# A nanobody against a Sporolactobacillus minor capsid protein

Target, the minor capsid protein: MLIQPIPPILLPNMVQYVAYTGSERYDDTWDDTNPVTIVHVRVDDSSQIKFSNKAETTDFTSMLYIDTKTSNEVISGVERDLSIVPKQKDHIVFNDLTYQIDKVIVLQTDRGVHHYECQLNRV

Starting binder, a nanobody: EVQLVESGGGLVQPGGSLRLSCAASGRTFGIKYLGWFRQAPGKGRELVASIDRSGGETYYPDSVEGRFTISRDNAKRMVYLQMNSLRAEDTAVYYCAAAARTPSGQSELYWGQGTQVTVSS

Backbone model:
């Protein structure tokens, strides 16, 4: 039996993804001029985190869900398959607030990565 | 703003059938997906069926696949859930839900008030 992608009705949000580019002169830098819009994702605040494994502590403010098949990137107004692999320190912009990814949980199946769960905190 | 009203819940014997209906009103143009969720006592809400705007894409989890069928009538602004071969574990409050796009490009989930389905001998 096949594990289905997360259906779109459960992924109502869109975010901008801003990649961490490293440290220069002891200051972290991000590629703020080239954000990538990702559609069909879900952002739950800490009070909504009950659709996945519940953490005993909530050391983060929000959880971002990205499905490798249902979530898409928007480039120049055109949706295309997701190529981004979320990483610690990257930034997420959601509802005009900026978050940092503090932890990425990768949910794998026998067919590869099914989806990502990204723990977010405000920056 | 979207308003959803469910009907058709009730008591039914194992192996029986029941058809739930959901009427959508308000700003329904922005609805991208409609679905049915259920919540059994002591459990979270789970998606049991969804359908896209065109009716061409449907989703069912394994627990109901082959027994439940979602359909919609866009002219009447209705969505239906046909539930066949009902089992005791299907007992739950069933909620109609709509995912509609906001001006910001996010989608919001709108919920009905729920209708009780009880499968009991």
């Amino acid at each position: 039996m096949l594990i289905q992608p997360i259906p779109p009705i459960l992924l109502p949000n869109m975010v901008q993804y801003v990649a961490y580019t490293g440290s220069e002169r002891y200051d972290d830098t991000w590629d703020d001029t080239n954000p990538v819009t990702i559609v069909h994702v879900r952002v739950d605040d800490s009070s909504q985190i009950k659709f996945s494994n519940k953490a005993e502590t909530t050391d983060f403010t929000s959880m971002l869900y990205i499905d490798t098949k249902t979530s898409n990137e928007v480039i120049s107004g055109v949706e295309r398959d997701l190529s981004i692999v979320p990483k610690q320190k990257d930034h997420i912009v959601f509802n005009d607030l900026t978050y940092q990814i503090d932890k990425v949980i990768v949910l794998q199946t026998d067919r590869g990565v099914h989806h990502y769960e990204c723990q977010l905190n405000r920056v | 703003e979207v308003q959803l009203v469910e009907s058709g819940g009730g008591l039914v014997q194992p192996g029986g059938s029941l058809r739930l209906s959901c009427a959508a009103s308000g700003r329904t143009f922005g609805i991208k997906y409609l679905g049915w969720f259920r919540q059994a006592p002591g459990k979270g809400r789970e998606l049991v069926a969804s359908i896209d705007r065109s009716g061409g894409e449907t989703y069912y989890p394994d627990s109901v696949e082959g027994r439940f069928t979602i359909s919609r009538d866009n002219a009447k602004r209705m969505v239906y859930l046909q539930m066949n071969s009902l089992r005791a574990e299907d007992t739950a409050v069933y909620y109609c839900a709509a995912a509609a796009r906001t001006p910001s490009g996010q989608s919001e989930l709108y919920w009905g008030q729920g209708t009780q389905v009880t499968v009991s001998s």

The site centers on the target's Pro7 to Met14, a largely nonpolar stretch. The binder's Tyr33, Phe37, Leu47, Ser50 and Tyr59 gather around target Pro7 to Leu10, its Tyr60 backbone hydrogen-bonds to target Gln4, and its CDR3 loop meets target Pro12 to Met14. Numbering is sequential along each chain, with no antibody scheme.

Nothing here has been made or tested; all structures and binding effects are computed. Each mutant is compared with the template, the best design so far, and is dropped unless it replaces it. Mutated residues are always the binder's, and the residues they touch are the target's.

## CDR3 and the supporting loops

Leu34 grazes Ile9, while Ser107 rests on Pro12 and hydrogen-bonds to it, backbone to backbone. Would I regret ordering leucine 34 to phenylalanine with serine 107 to leucine? No, predicted binding improves, and this becomes the template. Both positions keep their contacts, though binder Gln106 leaves Phe94. Leucine may suit the nonpolar proline ring better than serine does, but neither mutation is isolated.

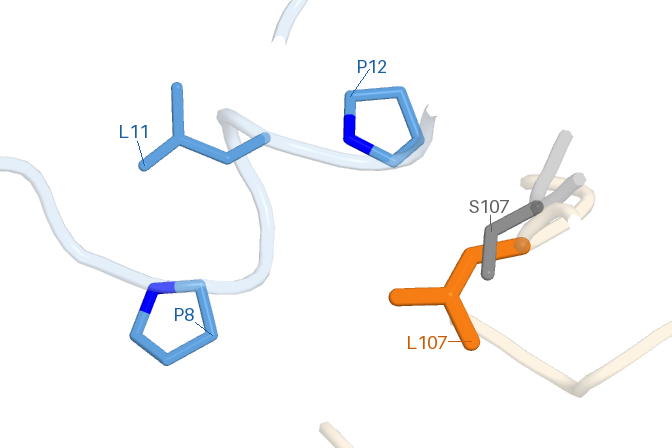
Serine 107 to leucine near target Pro8, Leu11 and Pro12, with the old side chain gray, the new orange and the target blue. In every panel, a dashed line is a polar contact in that particular model; the text follows the consensus of the predictions, so the two can differ.

Gln106 lies against Asn13 and Met14, hydrogen-bonding to Asn13 and the Met14 backbone; Leu109 touches Ile9. How do glutamine 106 to glutamate and leucine 109 to tyrosine change affinity? They probably lower it. Tyr109 gains Pro12 and a hydrogen bond to the Ile9 backbone, but Glu106 keeps only its packing on Asn13. Glutamate lacks glutamine's amide donor, a likely source of the cost.

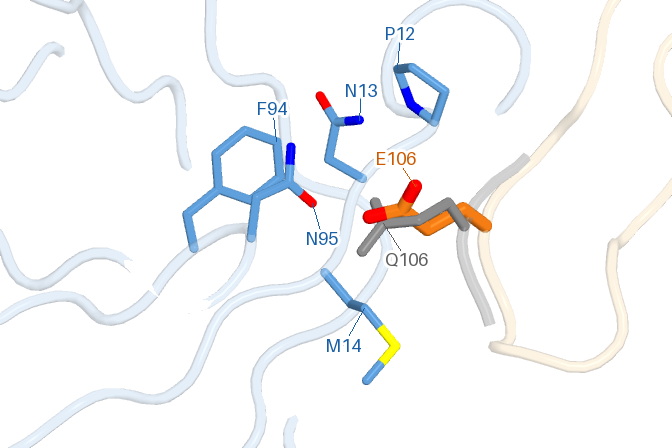
Glutamine 106 to glutamate near target Asn13, Met14 and Phe94.

Tyr59 sits against Gln4 and Pro7, and Leu107 against Pro12. What is the verdict on tyrosine 59 to phenylalanine with leucine 107 to lysine: tighter, looser or the same? Much looser in the prediction, with no reliable pose. A charge beside Pro12 may be unwelcome, though the lost hydroxyl could also matter.

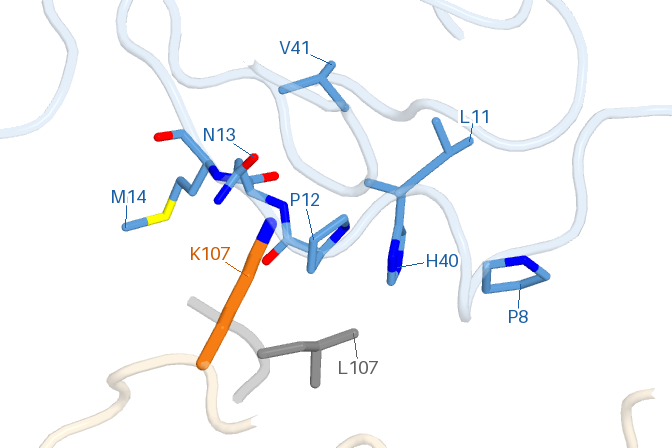
Leucine 107 to lysine on the template's pose, near target Pro12 and His40.

Phe29 has no lasting contact, Gly105 brushes Met14, and Leu109 touches Ile9. Would you expect phenylalanine 29 to aspartate, glycine 105 to arginine and leucine 109 to tyrosine to help engagement? Yes, they should help, and all carry forward. Asp29 stays clear, Arg105 lies against Met14, and Tyr109 again adds Pro12 and the Ile9 backbone bond. Binder Gln106 trades its Met14 backbone bond for one to Asn95. The larger side chains at 105 and 109 plausibly cover more nonpolar surface. Tyr109's presence here also points to Glu106 as the earlier problem.

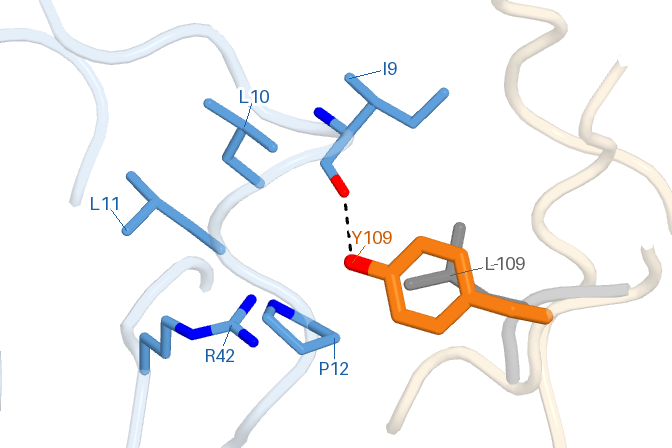
Leucine 109 to tyrosine near target Ile9, Pro12 and Arg42.

Neither Gly55 nor Arg101 touches the target consistently. What is the impact of glycine 55 to aspartate with arginine 101 to proline? Predicted binding strength increases, giving a new template. Neither new residue makes steady contact, but binder Arg105 gains Val74 and Gln106 regains the Met14 backbone. Proline may stiffen CDR3 in a useful shape; the contacts alone cannot tell.

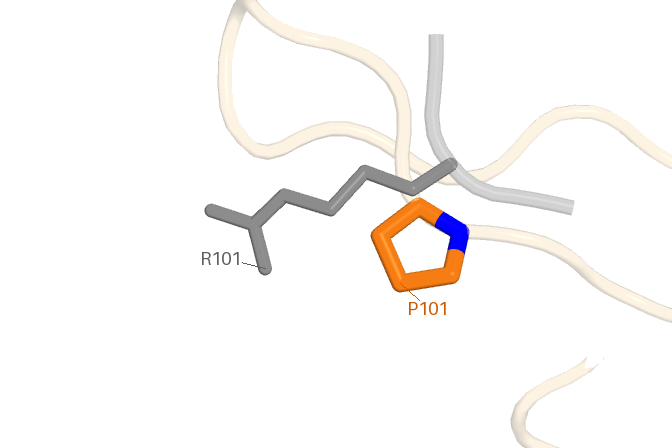
Arginine 101 to proline, with no target residue near enough to draw.

Phe34 grazes Ile9 and Leu107 holds Pro12. Arg105 now spans Met14, Val39 and Val74 and hydrogen-bonds to the Gly77 backbone. Is binding gained or reduced with phenylalanine 34 to leucine, arginine 105 to isoleucine and leucine 107 to methionine? Greatly reduced, as modelled. Positions 34 and 107 keep their contacts, but Ile105 retains only Val39, and binder Gln106 loses the Met14 backbone. Isoleucine probably lacks the reach, and its side chain cannot hydrogen-bond.

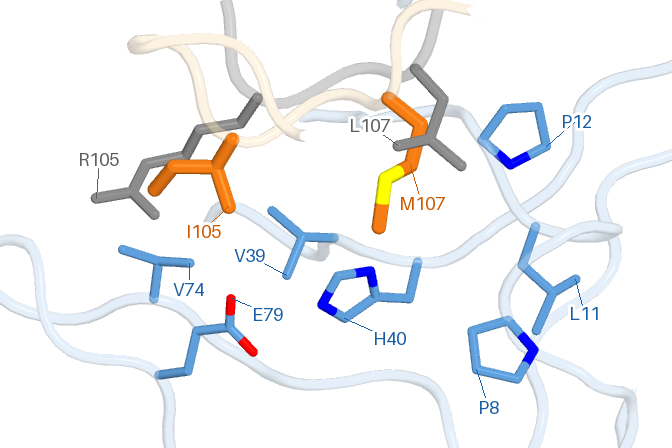
Arginine 105 to isoleucine and leucine 107 to methionine near target Pro12, Val39 and Val74.

## CDR1 and CDR3

Gly35 barely meets Ile9, while Gln106 bonds to Asn13 and Met14. Would I regret ordering glycine 35 to lysine with glutamine 106 to leucine? Probably; predicted binding gets far worse, and no dependable pose emerges. Leucine cannot replace the amide's hydrogen bonds, and lysine may crowd Ile9.

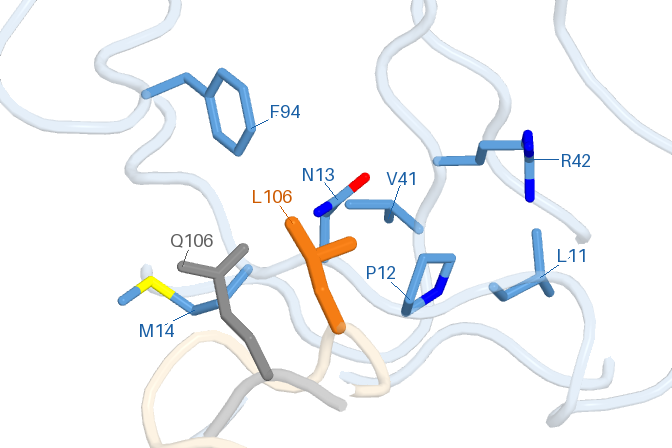
Glutamine 106 to leucine on the template's pose, near target Asn13 and Met14.

Tyr33 covers Pro8 and Ile9; Tyr109 covers Ile9 and Pro12 and bonds to the Ile9 backbone. How do tyrosine 33 to phenylalanine and tyrosine 109 to alanine change affinity? They probably lower it sharply, leaving the pose uncertain. Losing the whole ring at 109 is the larger chemical change, but Phe33 cannot be cleared.

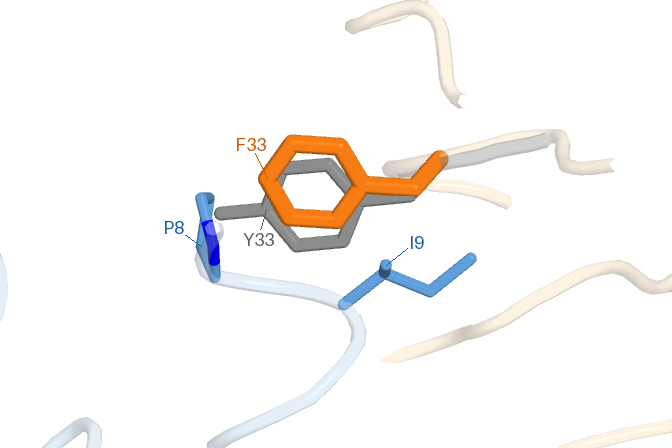
Tyrosine 33 to phenylalanine on the template's pose, near target Pro8 and Ile9.

Tyr33 rests on Pro8 and Ile9, which Gly35 only skims. What is the verdict on tyrosine 33 to phenylalanine with glycine 35 to proline? Far looser by prediction, without a trustworthy pose. Proline could distort the binder's strand, although Phe33 has now appeared in both of these poor mutants.

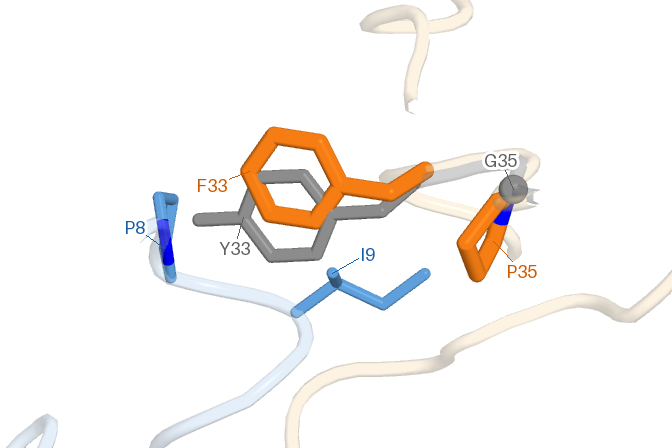
Tyrosine 33 to phenylalanine and glycine 35 to proline on the template's pose, near target Pro8 and Ile9.

Gly35 skims Ile9, and Arg105 reaches Met14, Val39, Val74 and Gly77. Would you expect glycine 35 to threonine with arginine 105 to valine to help engagement? No, they should hinder it badly, and the pose is unresolved. Valine is shorter even than isoleucine, and position 35 may have little room for a side chain.

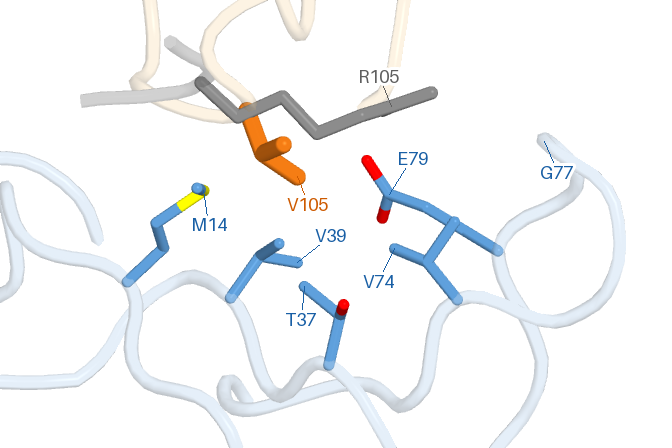
Arginine 105 to valine near target Met14, Val39, Val74 and Gly77.

## CDR2 and CDR3

Tyr59 meets Gln4 and Pro7, while Tyr109 lies on Ile9 and Pro12. What is the impact of tyrosine 59 to phenylalanine with tyrosine 109 to arginine? Predicted binding strength decreases. Phe59 keeps its partners; Arg109 keeps the Ile9 backbone bond but loses the packing. Binder Ser50 leaves Ile9, and Tyr60 and Gln106 lose their bonds to Gln4 and Met14. A hydrogen bond at 109 seems insufficient without the ring. Since Phe59 permits a pose here, Lys107 looks more suspect in the earlier pairing.

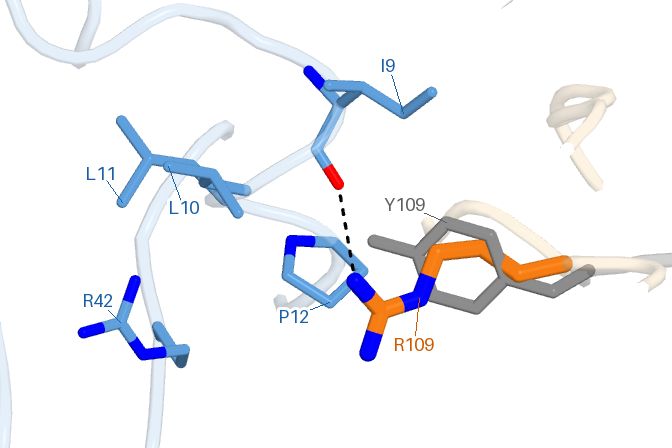
Tyrosine 109 to arginine near target Ile9, Pro12 and Arg42.

Tyr33 touches Pro8 and Ile9, Ser50 touches Ile9, and Tyr59 touches Gln4 and Pro7. Is binding gained or reduced with tyrosine 33 to tryptophan, serine 50 to valine and tyrosine 59 to aspartate? Heavily reduced in the model, which settles on no clear pose. Added bulk may crowd Ile9, while aspartate removes the ring covering Pro7.

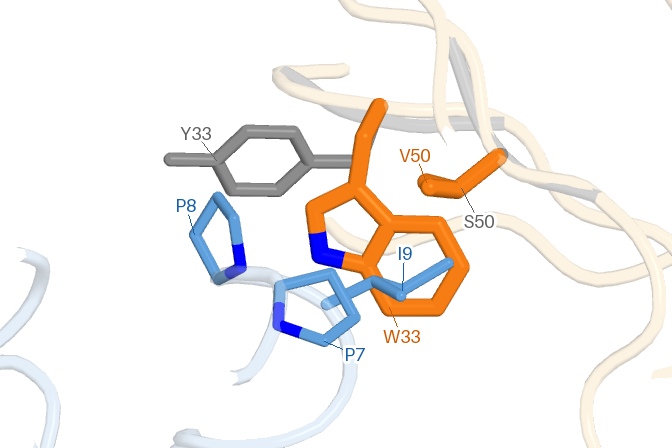
Tyrosine 33 to tryptophan and serine 50 to valine on the template's pose, near target Pro7, Pro8 and Ile9.

Ser50 abuts Ile9, and Ser104 brushes Met14. Would I regret ordering serine 50 to methionine with serine 104 to methionine? Probably; predicted binding gets much worse. Met50 still meets Ile9, but Met104 now grazes the target's Tyr65, Ile105 and Glu117, and binder Gln106 loses its Asn13 bond. The larger residues may push the binder out of position.

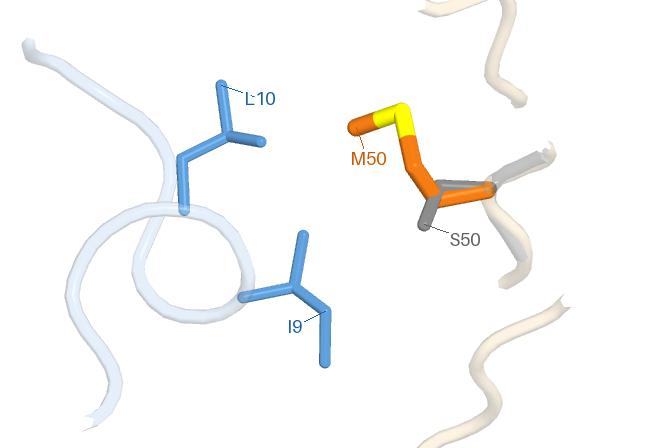
Serine 50 to methionine near target Ile9 and Leu10, with the old binder laid onto the new pose.

## The surface facing target Ile9 and Pro12

Leu107 holds Pro12, and Tyr109 bridges Ile9 and Pro12. How do leucine 107 to tyrosine and tyrosine 109 to leucine change affinity? They probably lower it greatly. Tyr107 keeps Pro12 and adds His40, but Leu109 hardly touches Ile9. Binder Tyr60 and Gln106 lose their bonds to Gln4 and Met14. A ring at 107 apparently cannot stand in for one at 109.

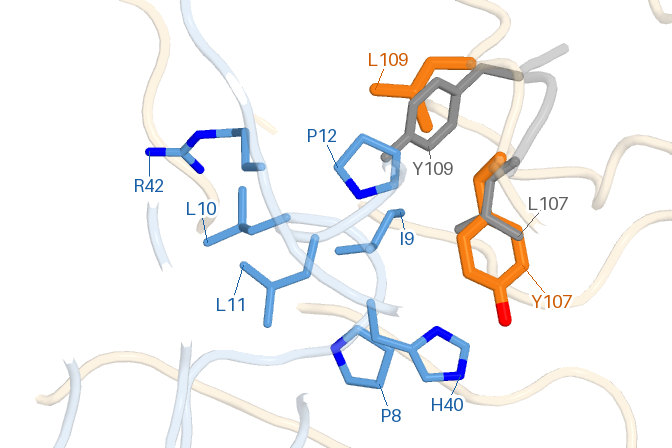
Leucine 107 to tyrosine and tyrosine 109 to leucine near target Ile9, Pro12 and His40.

Tyr33, Ser50 and Tyr109 all border Ile9. What is the verdict on tyrosine 33 to tryptophan, serine 50 to lysine and tyrosine 109 to histidine? Much looser, the prediction says, with no convincing pose. Lysine could bury a charge against Ile9, and histidine is shorter than tyrosine, but the effects cannot be separated.

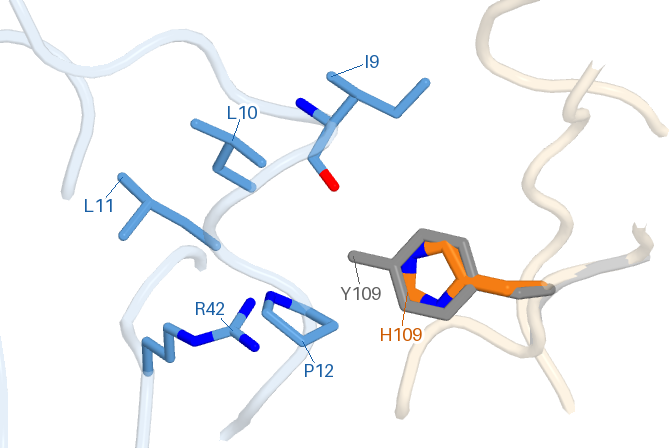
Tyrosine 109 to histidine on the template's pose, near target Ile9 and Pro12.

Pro103 makes no steady contact, Arg105 stretches from Met14 to Gly77, and Leu107 holds Pro12. Would you expect proline 103 to threonine, arginine 105 to tyrosine and leucine 107 to tyrosine to help engagement? No, they should hinder it severely. Thr103 stays clear and Tyr107 keeps Pro12. Tyr105 covers Met14, Val39, Val74 and Glu79 but misses the Gly77 bond, while binder Gln106 loses its hydrogen bonds. Broad packing seems unable to replace these polar links.

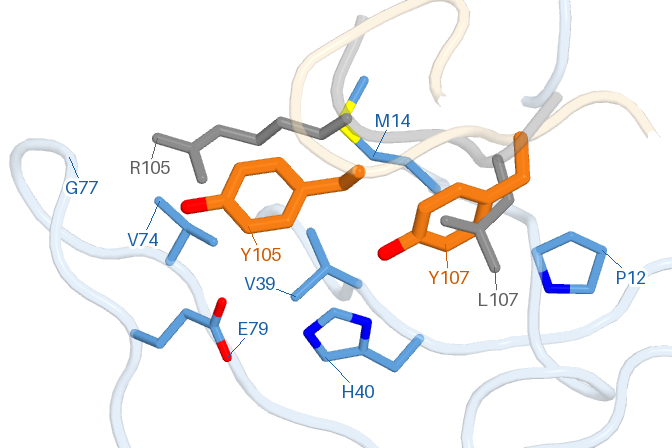
Arginine 105 to tyrosine and leucine 107 to tyrosine near target Pro12, Met14, Val74 and Gly77.

Phe34 grazes Ile9, Leu107 holds Pro12, and Tyr109 touches both. What is the impact of phenylalanine 34 to tyrosine, leucine 107 to isoleucine and tyrosine 109 to alanine? Predicted binding strength falls steeply, and the pose becomes unreliable. Alanine likely leaves Ile9 and Pro12 underpacked, though the other mutations may contribute.

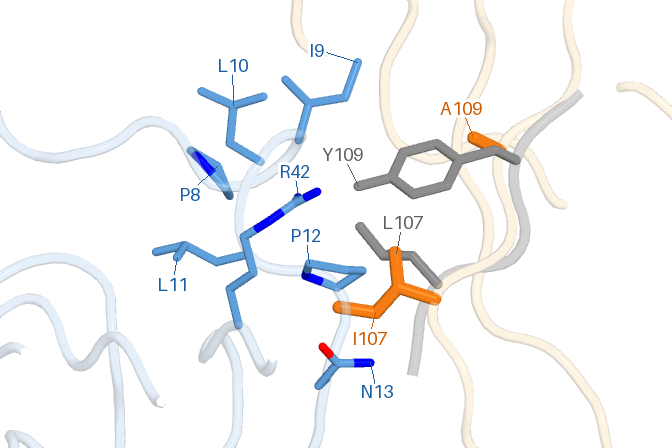
Leucine 107 to isoleucine and tyrosine 109 to alanine on the template's pose, near target Ile9 and Pro12.

Phe34 lightly touches Ile9, while Leu107 pairs backbones with Pro12. Is binding gained or reduced with phenylalanine 34 to proline and leucine 107 to isoleucine? Markedly reduced, as computed, with no firm pose. Proline may disrupt the nanobody's fold, or isoleucine's branch near the backbone may hamper the pairing.

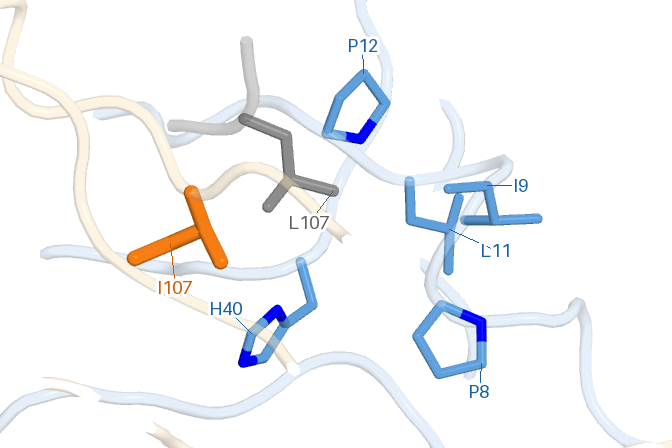
Leucine 107 to isoleucine near target Pro8, Leu11 and Pro12.

## What the target wants

The best design adds Asp29, Phe34, Asp55, Pro101, Arg105, Leu107 and Tyr109 to the starting binder. It is predicted to bind far better than the start, with a confidently modelled interface.

Final binder: EVQLVESGGGLVQPGGSLRLSCAASGRTDGIKYFGWFRQAPGKGRELVASIDRSDGETYYPDSVEGRFTISRDNAKRMVYLQMNSLRAEDTAVYYCAAAAPTPSRQLEYYWGQGTQVTVSS

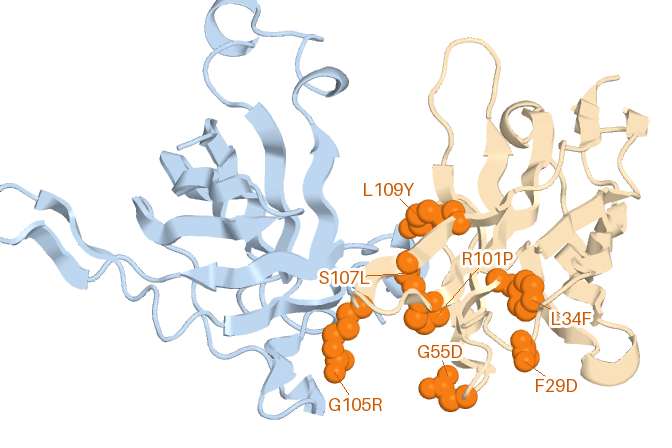
The final complex, target pale blue and binder pale orange, with side chains that differ from the start as orange spheres.

The predictions favor a nonpolar cradle for target Pro7 to Leu10, built from binder Tyr33, Phe37, Leu47 and Tyr59, with small residues at 35 and 50 and the Tyr60 backbone bonded to target Gln4. In CDR3, they favor a long hydrogen-bond donor, arginine, at 105 to cross Met14, Val39 and Val74 and reach Gly77. They also favor a neutral amide at 106 for Asn13 and Met14, leucine at 107 against Pro12, and tyrosine at 109 to combine packing with a bond to the Ile9 backbone.

They disfavor bulk or charge crowding Ile9, proline at 34 or 35, short branched residues at 105, and losing the amide at 106 or the tyrosine at 109. Because every mutant combines mutations, each single-position preference remains an inference.